Biochemist: The target is the N-terminal of MaoC-like dehydratase domain-containing protein, from Azospirillum.
Target sequence: MHLFDTLREGAAFGAQELHLSDALMERWTSLYPDDPPDGRMPAGMIAVASMRAYSSLVVPRPPGNIHGSQRYEMLRRPVVGERLTTRIACAGKELKRDRRWVHFDTETVGEDGTPCFRGRMTILWAA
Starting nanobody, the first template, numbered straight along the chain: EVQLVESGGGLVQPGGSLRLSCAASGRTSGILTMAWFRQAPGQEREFVAGIFVLFEETLYADSVRGRFTNSRDNSKNTLYLQMNSLRAEDTAVYYCAAVKAYLPDGLPRPEGYDYWGQGTLVTVSS

Computed backbone of the complex, before any changes:
Amino acid sequence: MHLFDTLREGAAFGAQELHLSDALMERWTSLYPDDPPDGRMPAGMIAVASMRAYSSLVVPRPPGNIHGSQRYEMLRRPVVGERLTTRIACAGKELKRDRRWVHFDTETVGEDGTPCFRGRMTILWAA
Amino acid sequence: EVQLVESGGGLVQPGGSLRLSCAASGRTSGILTMAWFRQAPGQEREFVAGIFVLFEETLYADSVRGRFTNSRDNSKNTLYLQMNSLRAEDTAVYYCAAVKAYLPDGLPRPEGYDYWGQGTLVTVSS
């Protein structure tokens, strides 16, 4: 269980692969018909893919965590067909007004190792 | 705006199978998380199975793992629950739920879902 008191700045939680397949793009278009991919990863998918890495890699988590905010830096927009790897690590934690805030950094790279985008998410930690 | 309609409930003997369907209609764009819940008389709604629609990744309650399979037909906006090896304790009203958000921490929580179907009754009795 990843508790606030045991989370440490710099702790890594592994990596997750995402294939930007035609099937994934088709599901995106079904969900967002006014935002079809133009051969590149849709901008809205960047946040969802980064949250997927948190969801699957930072486990187990206390029940009741709440997402606060997310920020992303684009370096290169991935193209359809690429296989991406996202890594996630604890970037820090802070106690403000009796609320537990945990920060995670994500980095998503292509198969050749080139960085595509980096993110920071901030989560209100339940325990 | 979003309408969820469950079907496929009924009476079945222990060890039998049923397939539930949840058809989504209306303003369904942006639905990223769907789930099945169930409620037996006098009990709170219980998470059964969920799916993150974009990635087709599923989660199951421990009580149904290995017996139930959650799947989705993207072309029909329909969520399925294949229920095998049914037991008397599976007797409940089954509800489909959806939300226009990715819920990594809230998937098993009914409070995270904005849209609910009317429910379909499953009775497992000898």
Both the structures and the verdicts on binding are computed, the verdicts from scores on predicted structures, and nothing here has been measured.
The first design carries G30R in CDR1, L54E in CDR2, and Y102R and R109K in CDR3. How does it fare?

Structural biologist: Predicted binding is greatly reduced, so the template stays. In the template, L54 packs on target L24, R27, W28, L31 and V48, Y102 packs on V48, M51 and R52, and G30 shares a backbone hydrogen bond with target L31. The model can't place the new design reliably, so its new contacts can't be read. One likely factor is E54, which brings charge to a mostly greasy patch, but four substitutions came together and none can be singled out.

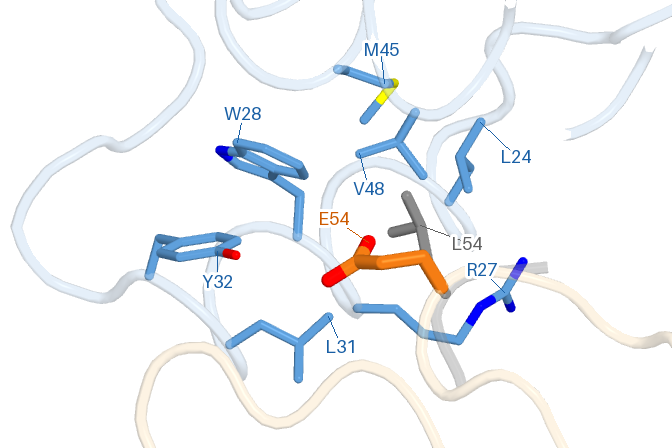
Close-up of L54E laid onto the earlier design's pose, with the old side chain gray, the new one orange and target residues L24, R27, W28, L31, Y32, M45 and V48 blue. Throughout, dashed lines are the polar contacts of just the one model drawn; a bond that most other predictions lack is treated as absent in the text.

Biochemist: Take S29T alone, in CDR1. S29 only grazes target L31 and P33. Does an extra methyl group matter?

Structural biologist: Predicted binding is essentially unchanged, and the template is kept. T29 now packs on target P33, probably through that methyl, but the added contact brings no predicted gain.

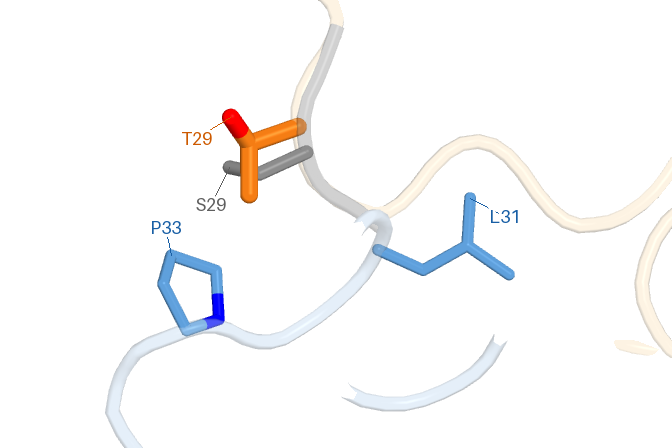
Close-up of S29T, with target residues L31 and P33.

Biochemist: Next is I31L, also in CDR1, swapping one greasy side chain for another of the same size. What happens?

Structural biologist: This design is much more likely to bind, by the model, and becomes the template. Residue 31 itself explains little, since it touches target L31 only lightly before and after. The new contacts appear in CDR3, where P104 now packs on target H67 and D105 hydrogen-bonds to it. How a CDR1 substitution leads to that, the contacts don't show.

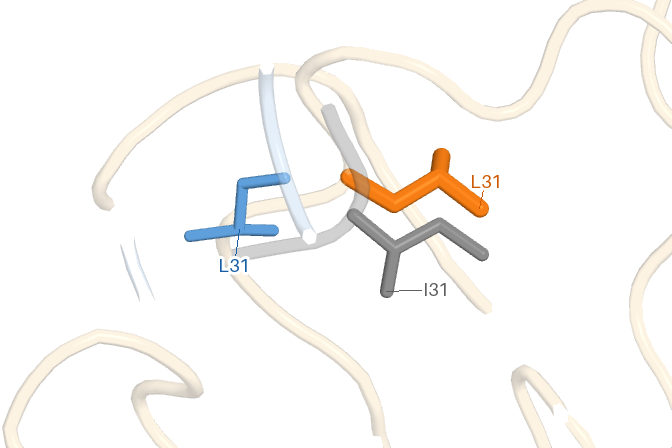
Close-up of I31L, with target residue L31.

Biochemist: On that template, L54I keeps position 54 greasy and changes only where the side chain branches. Is that enough to matter?

Structural biologist: Yes, predicted binding is reduced, and the template stays. L54 packs on target L24, R27, W28, L31 and M45; I54 keeps R27, W28 and L31 but loses L24 and M45. The backbone hydrogen bond to R27 survives. Since both side chains are equally greasy, the shape of leucine probably suits this pocket better.

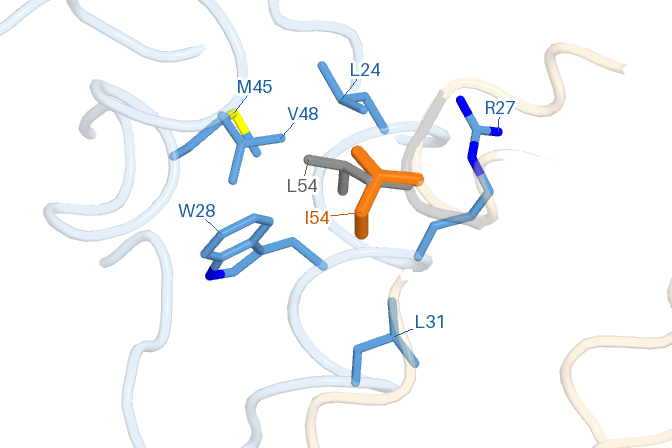
Close-up of L54I, with target residues L24, R27, W28, L31, M45 and V48.

Biochemist: The next design pairs L54I with P104H in CDR3. P104 packs on target Y54, S55 and H67, and its backbone hydrogen-bonds to R61. What does the pair do?

Structural biologist: It is far less likely to bind, by the model, and is not carried forward. H104 still packs on Y54 and H67 and adds a backbone hydrogen bond to S55, but D105 loses its hydrogen bond to H67. L54I alone gave a smaller loss, so histidine seems to add to the damage, at least beside I54.

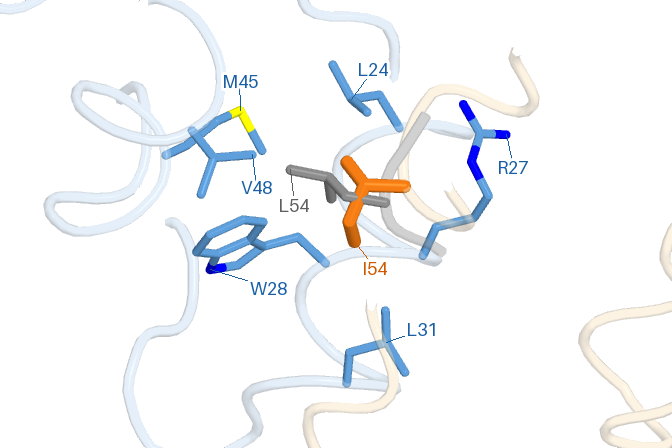
Close-up of L54I, with target residues L24, R27, W28, L31, M45 and V48.

Biochemist: Back to position 29, now with S29I, a bulkier and fully greasy side chain. How does it compare with serine?

Structural biologist: Predicted binding drops sharply, and the template holds. The whole pose shifts. I29 has no lasting contact with the target, G30 loses its backbone hydrogen bond with target L31, and L54 loses L24 and M45. A few contacts appear elsewhere, such as D105 packing on H67, without making up for this. Threonine was tolerated here, so the likely problem is isoleucine's larger, greasier side chain.

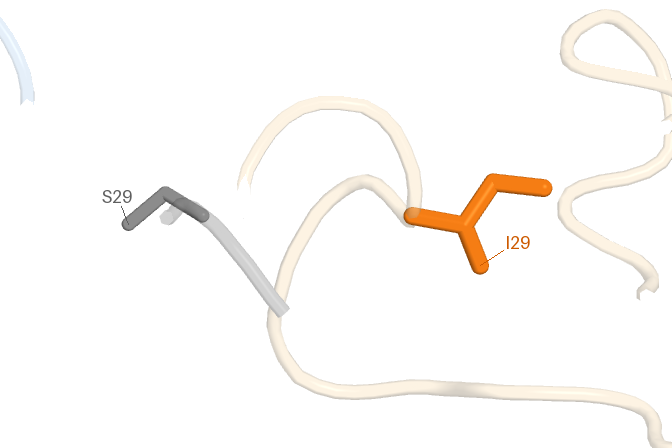
Close-up of S29I, with the old binder laid onto the new pose and no target residue close enough to be drawn.

Biochemist: Now four together: E57D in CDR2, with P108A, R109S and G112A in CDR3. E57 packs on target R52 and forms a salt bridge with it. Does the shorter acid still reach?

Structural biologist: It does, and predicted binding is improved, so this design becomes the template. D57 keeps the salt bridge but no longer packs on R52. Y102 gains a hydrogen bond to target S55. Positions 108 and 112 have no steady contact before or after, and R109 only grazed G64. The gain can't be assigned to any one of the four.

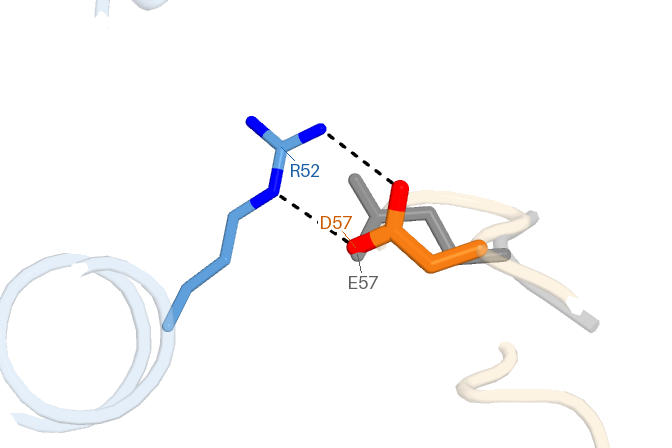
Close-up of E57D, with target residue R52.

Biochemist: The next design has G30T, F55W, Y102M and P104D. F55 packs on target L18, L24, V48, A49 and R52. Can tryptophan replace it, alongside the other three?

Structural biologist: The combination is much less likely to bind, by the model, so the template stays. W55 keeps every one of those contacts. The losses lie elsewhere: T30 lacks the backbone hydrogen bond with target L31, and M102 keeps V48 but loses M51, R52 and S55. D104 gains a salt bridge with R61 and a hydrogen bond to S55, yet gives up its packing on M51, Y54 and H67. Losing greasy and aromatic contact in CDR3 may weigh more than the new charge pair, though the substitutions can't be separated.

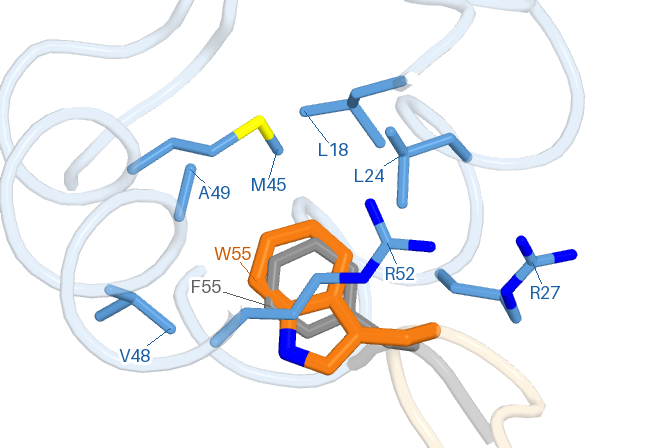
Close-up of F55W, with target residues L18, L24, R27, M45, V48, A49 and R52.

Biochemist: F55W returns, this time with E56Y, D57G and Y102R. In the template, E56 pairs with target R27 and D57 with R52. What follows?

Structural biologist: Predicted binding is again greatly reduced, with no pose worth trusting, and the template is kept. Y56 and G57 remove two acids that face target arginines, while R102 adds positive charge near R52. That loss of charge balance is a plausible reason, but the design doesn't show which substitution matters most.

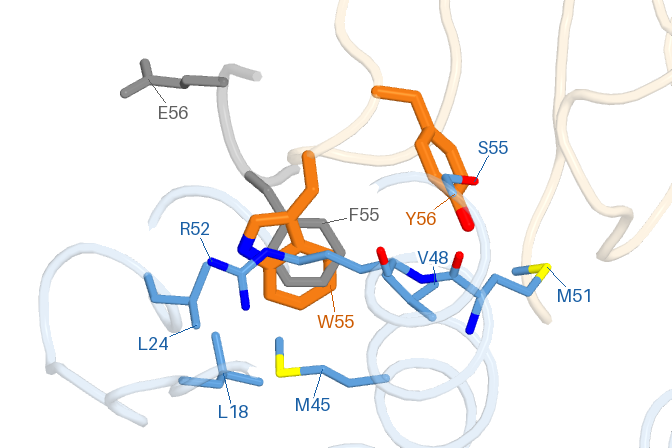
Close-up of F55W and E56Y, with target residues L18, L24, M45, V48, M51, R52 and S55.

Biochemist: Then L31I, which restores the starting residue, joined with F55L. Does leucine fill the space of phenylalanine?

Structural biologist: Only in part. Predicted binding is reduced, and the template remains. L55 still packs on target L24, V48 and R52 but loses L18 and A49, as might be expected from a smaller side chain without a ring. Some of the loss may instead come from I31, which was also the weaker choice when position 31 was changed alone.

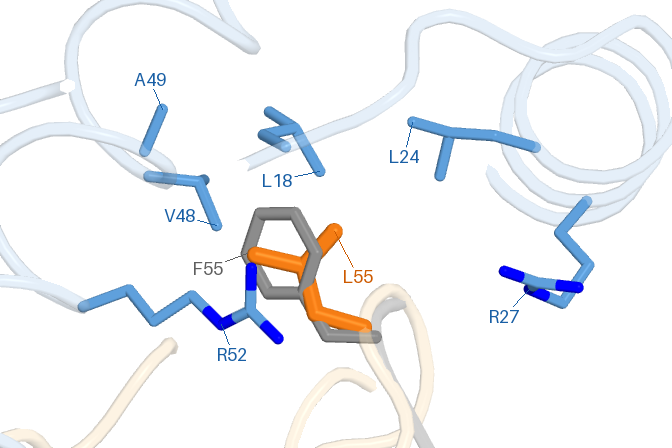
Close-up of F55L, with target residues L18, L24, R27, V48, A49 and R52.

Biochemist: Next, F52D in CDR2 with A101G in CDR3. Neither residue has a steady contact with the target. Can such positions matter?

Structural biologist: Apparently so: predicted binding is improved, and this design becomes the template. The contacts don't explain it. D52 still touches nothing on the target, G101 only brushes target Y32, and L54 even loses its packing on V48. Which of the two helps remains open.

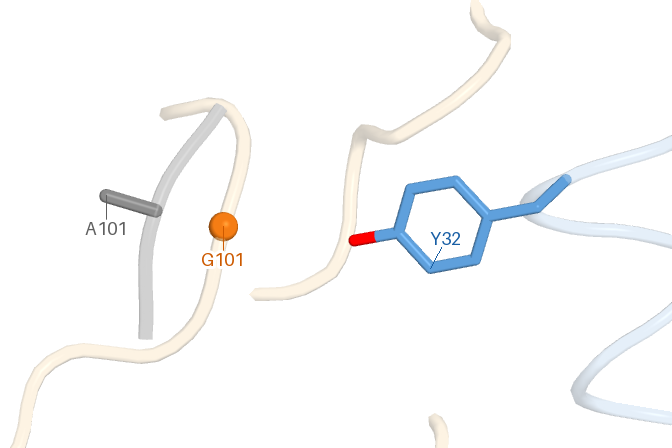
Close-up of A101G, with target residue Y32.

Biochemist: On this template come L31V and L32D in CDR1, E56Q in CDR2 and P104L in CDR3. L32 packs on target L31, and E56 on R27. What does the model say?

Structural biologist: This one is less likely to bind, and the template stays, even though several contacts are gained. D32 still packs on target L31 and adds a hydrogen bond to Y32. L104 keeps the packing of P104, reaches M121 too, and adds a backbone hydrogen bond to S55. Against that, Y102 loses its hydrogen bond to S55 and D105 its hydrogen bond to H67. Q56 still packs on R27 but has no charge to offer it, which may contribute. A longer contact list is evidently no guarantee.

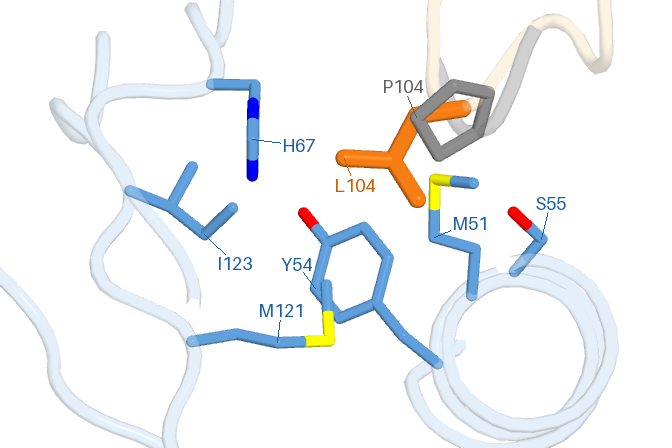
Close-up of P104L, with target residues M51, Y54, S55, H67, M121 and I123.

Biochemist: Consider L54D, D57E, G101T and D105E. D105 packs on target Y54 and H67, hydrogen-bonds to both, and forms a salt bridge with R61. Is a longer acid as good there?

Structural biologist: This design can't answer that cleanly. Predicted binding is far lower, the model settles on no dependable pose, and the template is retained. E105 and E57 both keep their negative charge, whereas D54 puts a charge where L54 packs on L24, W28 and L31. That makes D54 a reasonable suspect, but no more than that.

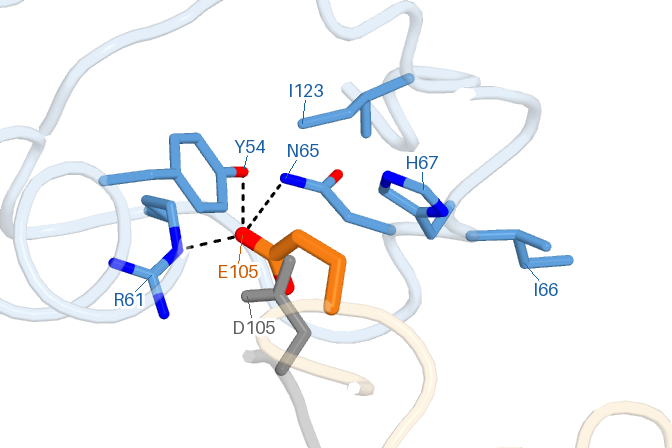
Close-up of D105E, with target residues Y54, R61, N65, I66, H67 and I123.

Biochemist: And G30L with L54G, which adds a side chain at 30 and removes one at 54?

Structural biologist: Predicted binding falls steeply, once more without a trustworthy pose, so the template is unchanged. Glycine has no side chain to pack on target L24, R27, W28 and L31, which probably hurts. L30 may hurt as well, and the two can't be told apart.

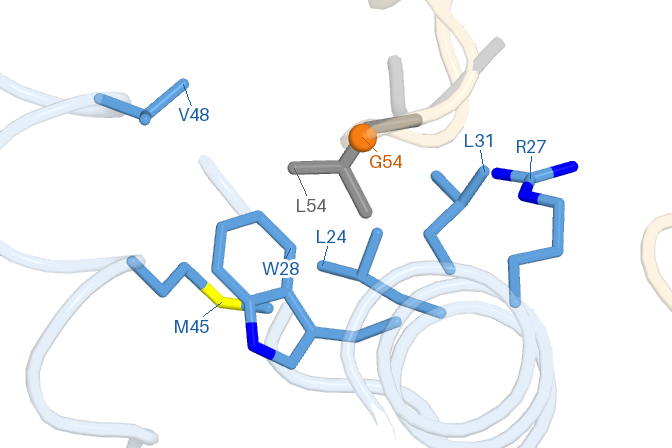
Close-up of L54G, with target residues L24, R27, W28, L31, M45 and V48.

Biochemist: What of L32P, L54E, E56D and P104W together?

Structural biologist: It is far less likely to bind, by the model, and the template stands. The pose is too uncertain to show what the new residues do. As before, E54 would set a charge among greasy target side chains, a likely handicap, but the other three substitutions may share the blame.

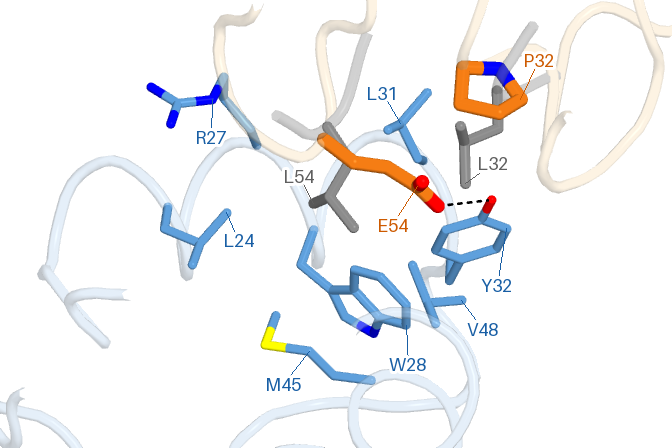
Close-up of L54E and L32P, with target residues L24, R27, W28, L31, Y32, M45 and V48.

Biochemist: Which design does that leave as the best, and how does it differ from the start?

Structural biologist: The best is the template from the F52D + A101G design. It carries I31L, F52D, E57D, A101G, P108A, R109S and G112A, and its predicted binding is much improved over the start.
Final nanobody: EVQLVESGGGLVQPGGSLRLSCAASGRTSGLLTMAWFRQAPGQEREFVAGIDVLFEDTLYADSVRGRFTNSRDNSKNTLYLQMNSLRAEDTAVYYCAAVKGYLPDGLASPEAYDYWGQGTLVTVSS

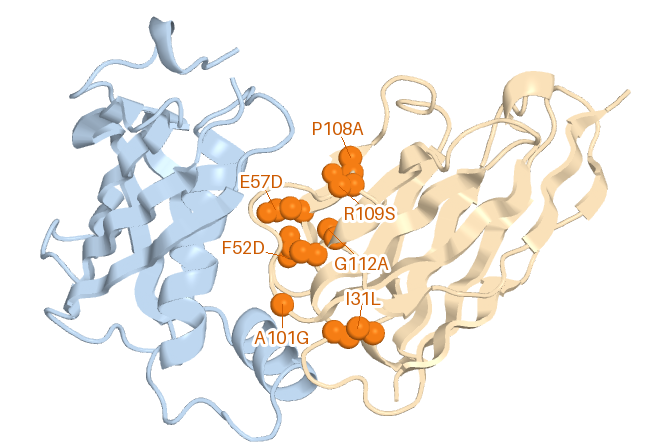
The whole final complex, with the target pale blue, the binder pale orange and the side chains that differ from the start shown as orange spheres.

Biochemist: So what does this target want from a binder?

Structural biologist: The predictions favor a greasy core in CDR2. L54 sits against target L24, R27, W28 and L31; isoleucine alone is worse there, and every design with glycine or an acid at 54 does far worse, though always with other changes. F55 covers L18, L24, V48, A49 and R52. Leucine covers less, and tryptophan keeps the contacts in one design but is never tested alone.

Beside that core, the target's arginines call for acids: E56 near R27, D57 or E57 at R52, and D105 at R61. Designs that drop the acid at 56 or 57 all lose, but always in combination.

In CDR3, the predictions favor Y102 against V48, M51, R52 and S55, and P104 against M51, Y54 and H67. No replacement at either position appears in an improved design, though none is tested alone.

In CDR1, they favor G30, whose backbone bonds with target L31, a small polar residue at 29, and leucine at 31. Isoleucine is best avoided at both 29 and 31, as single substitutions show. Residues that don't touch the target deserve attention too, since two of the improved designs change mostly such positions, for reasons the contacts leave unexplained.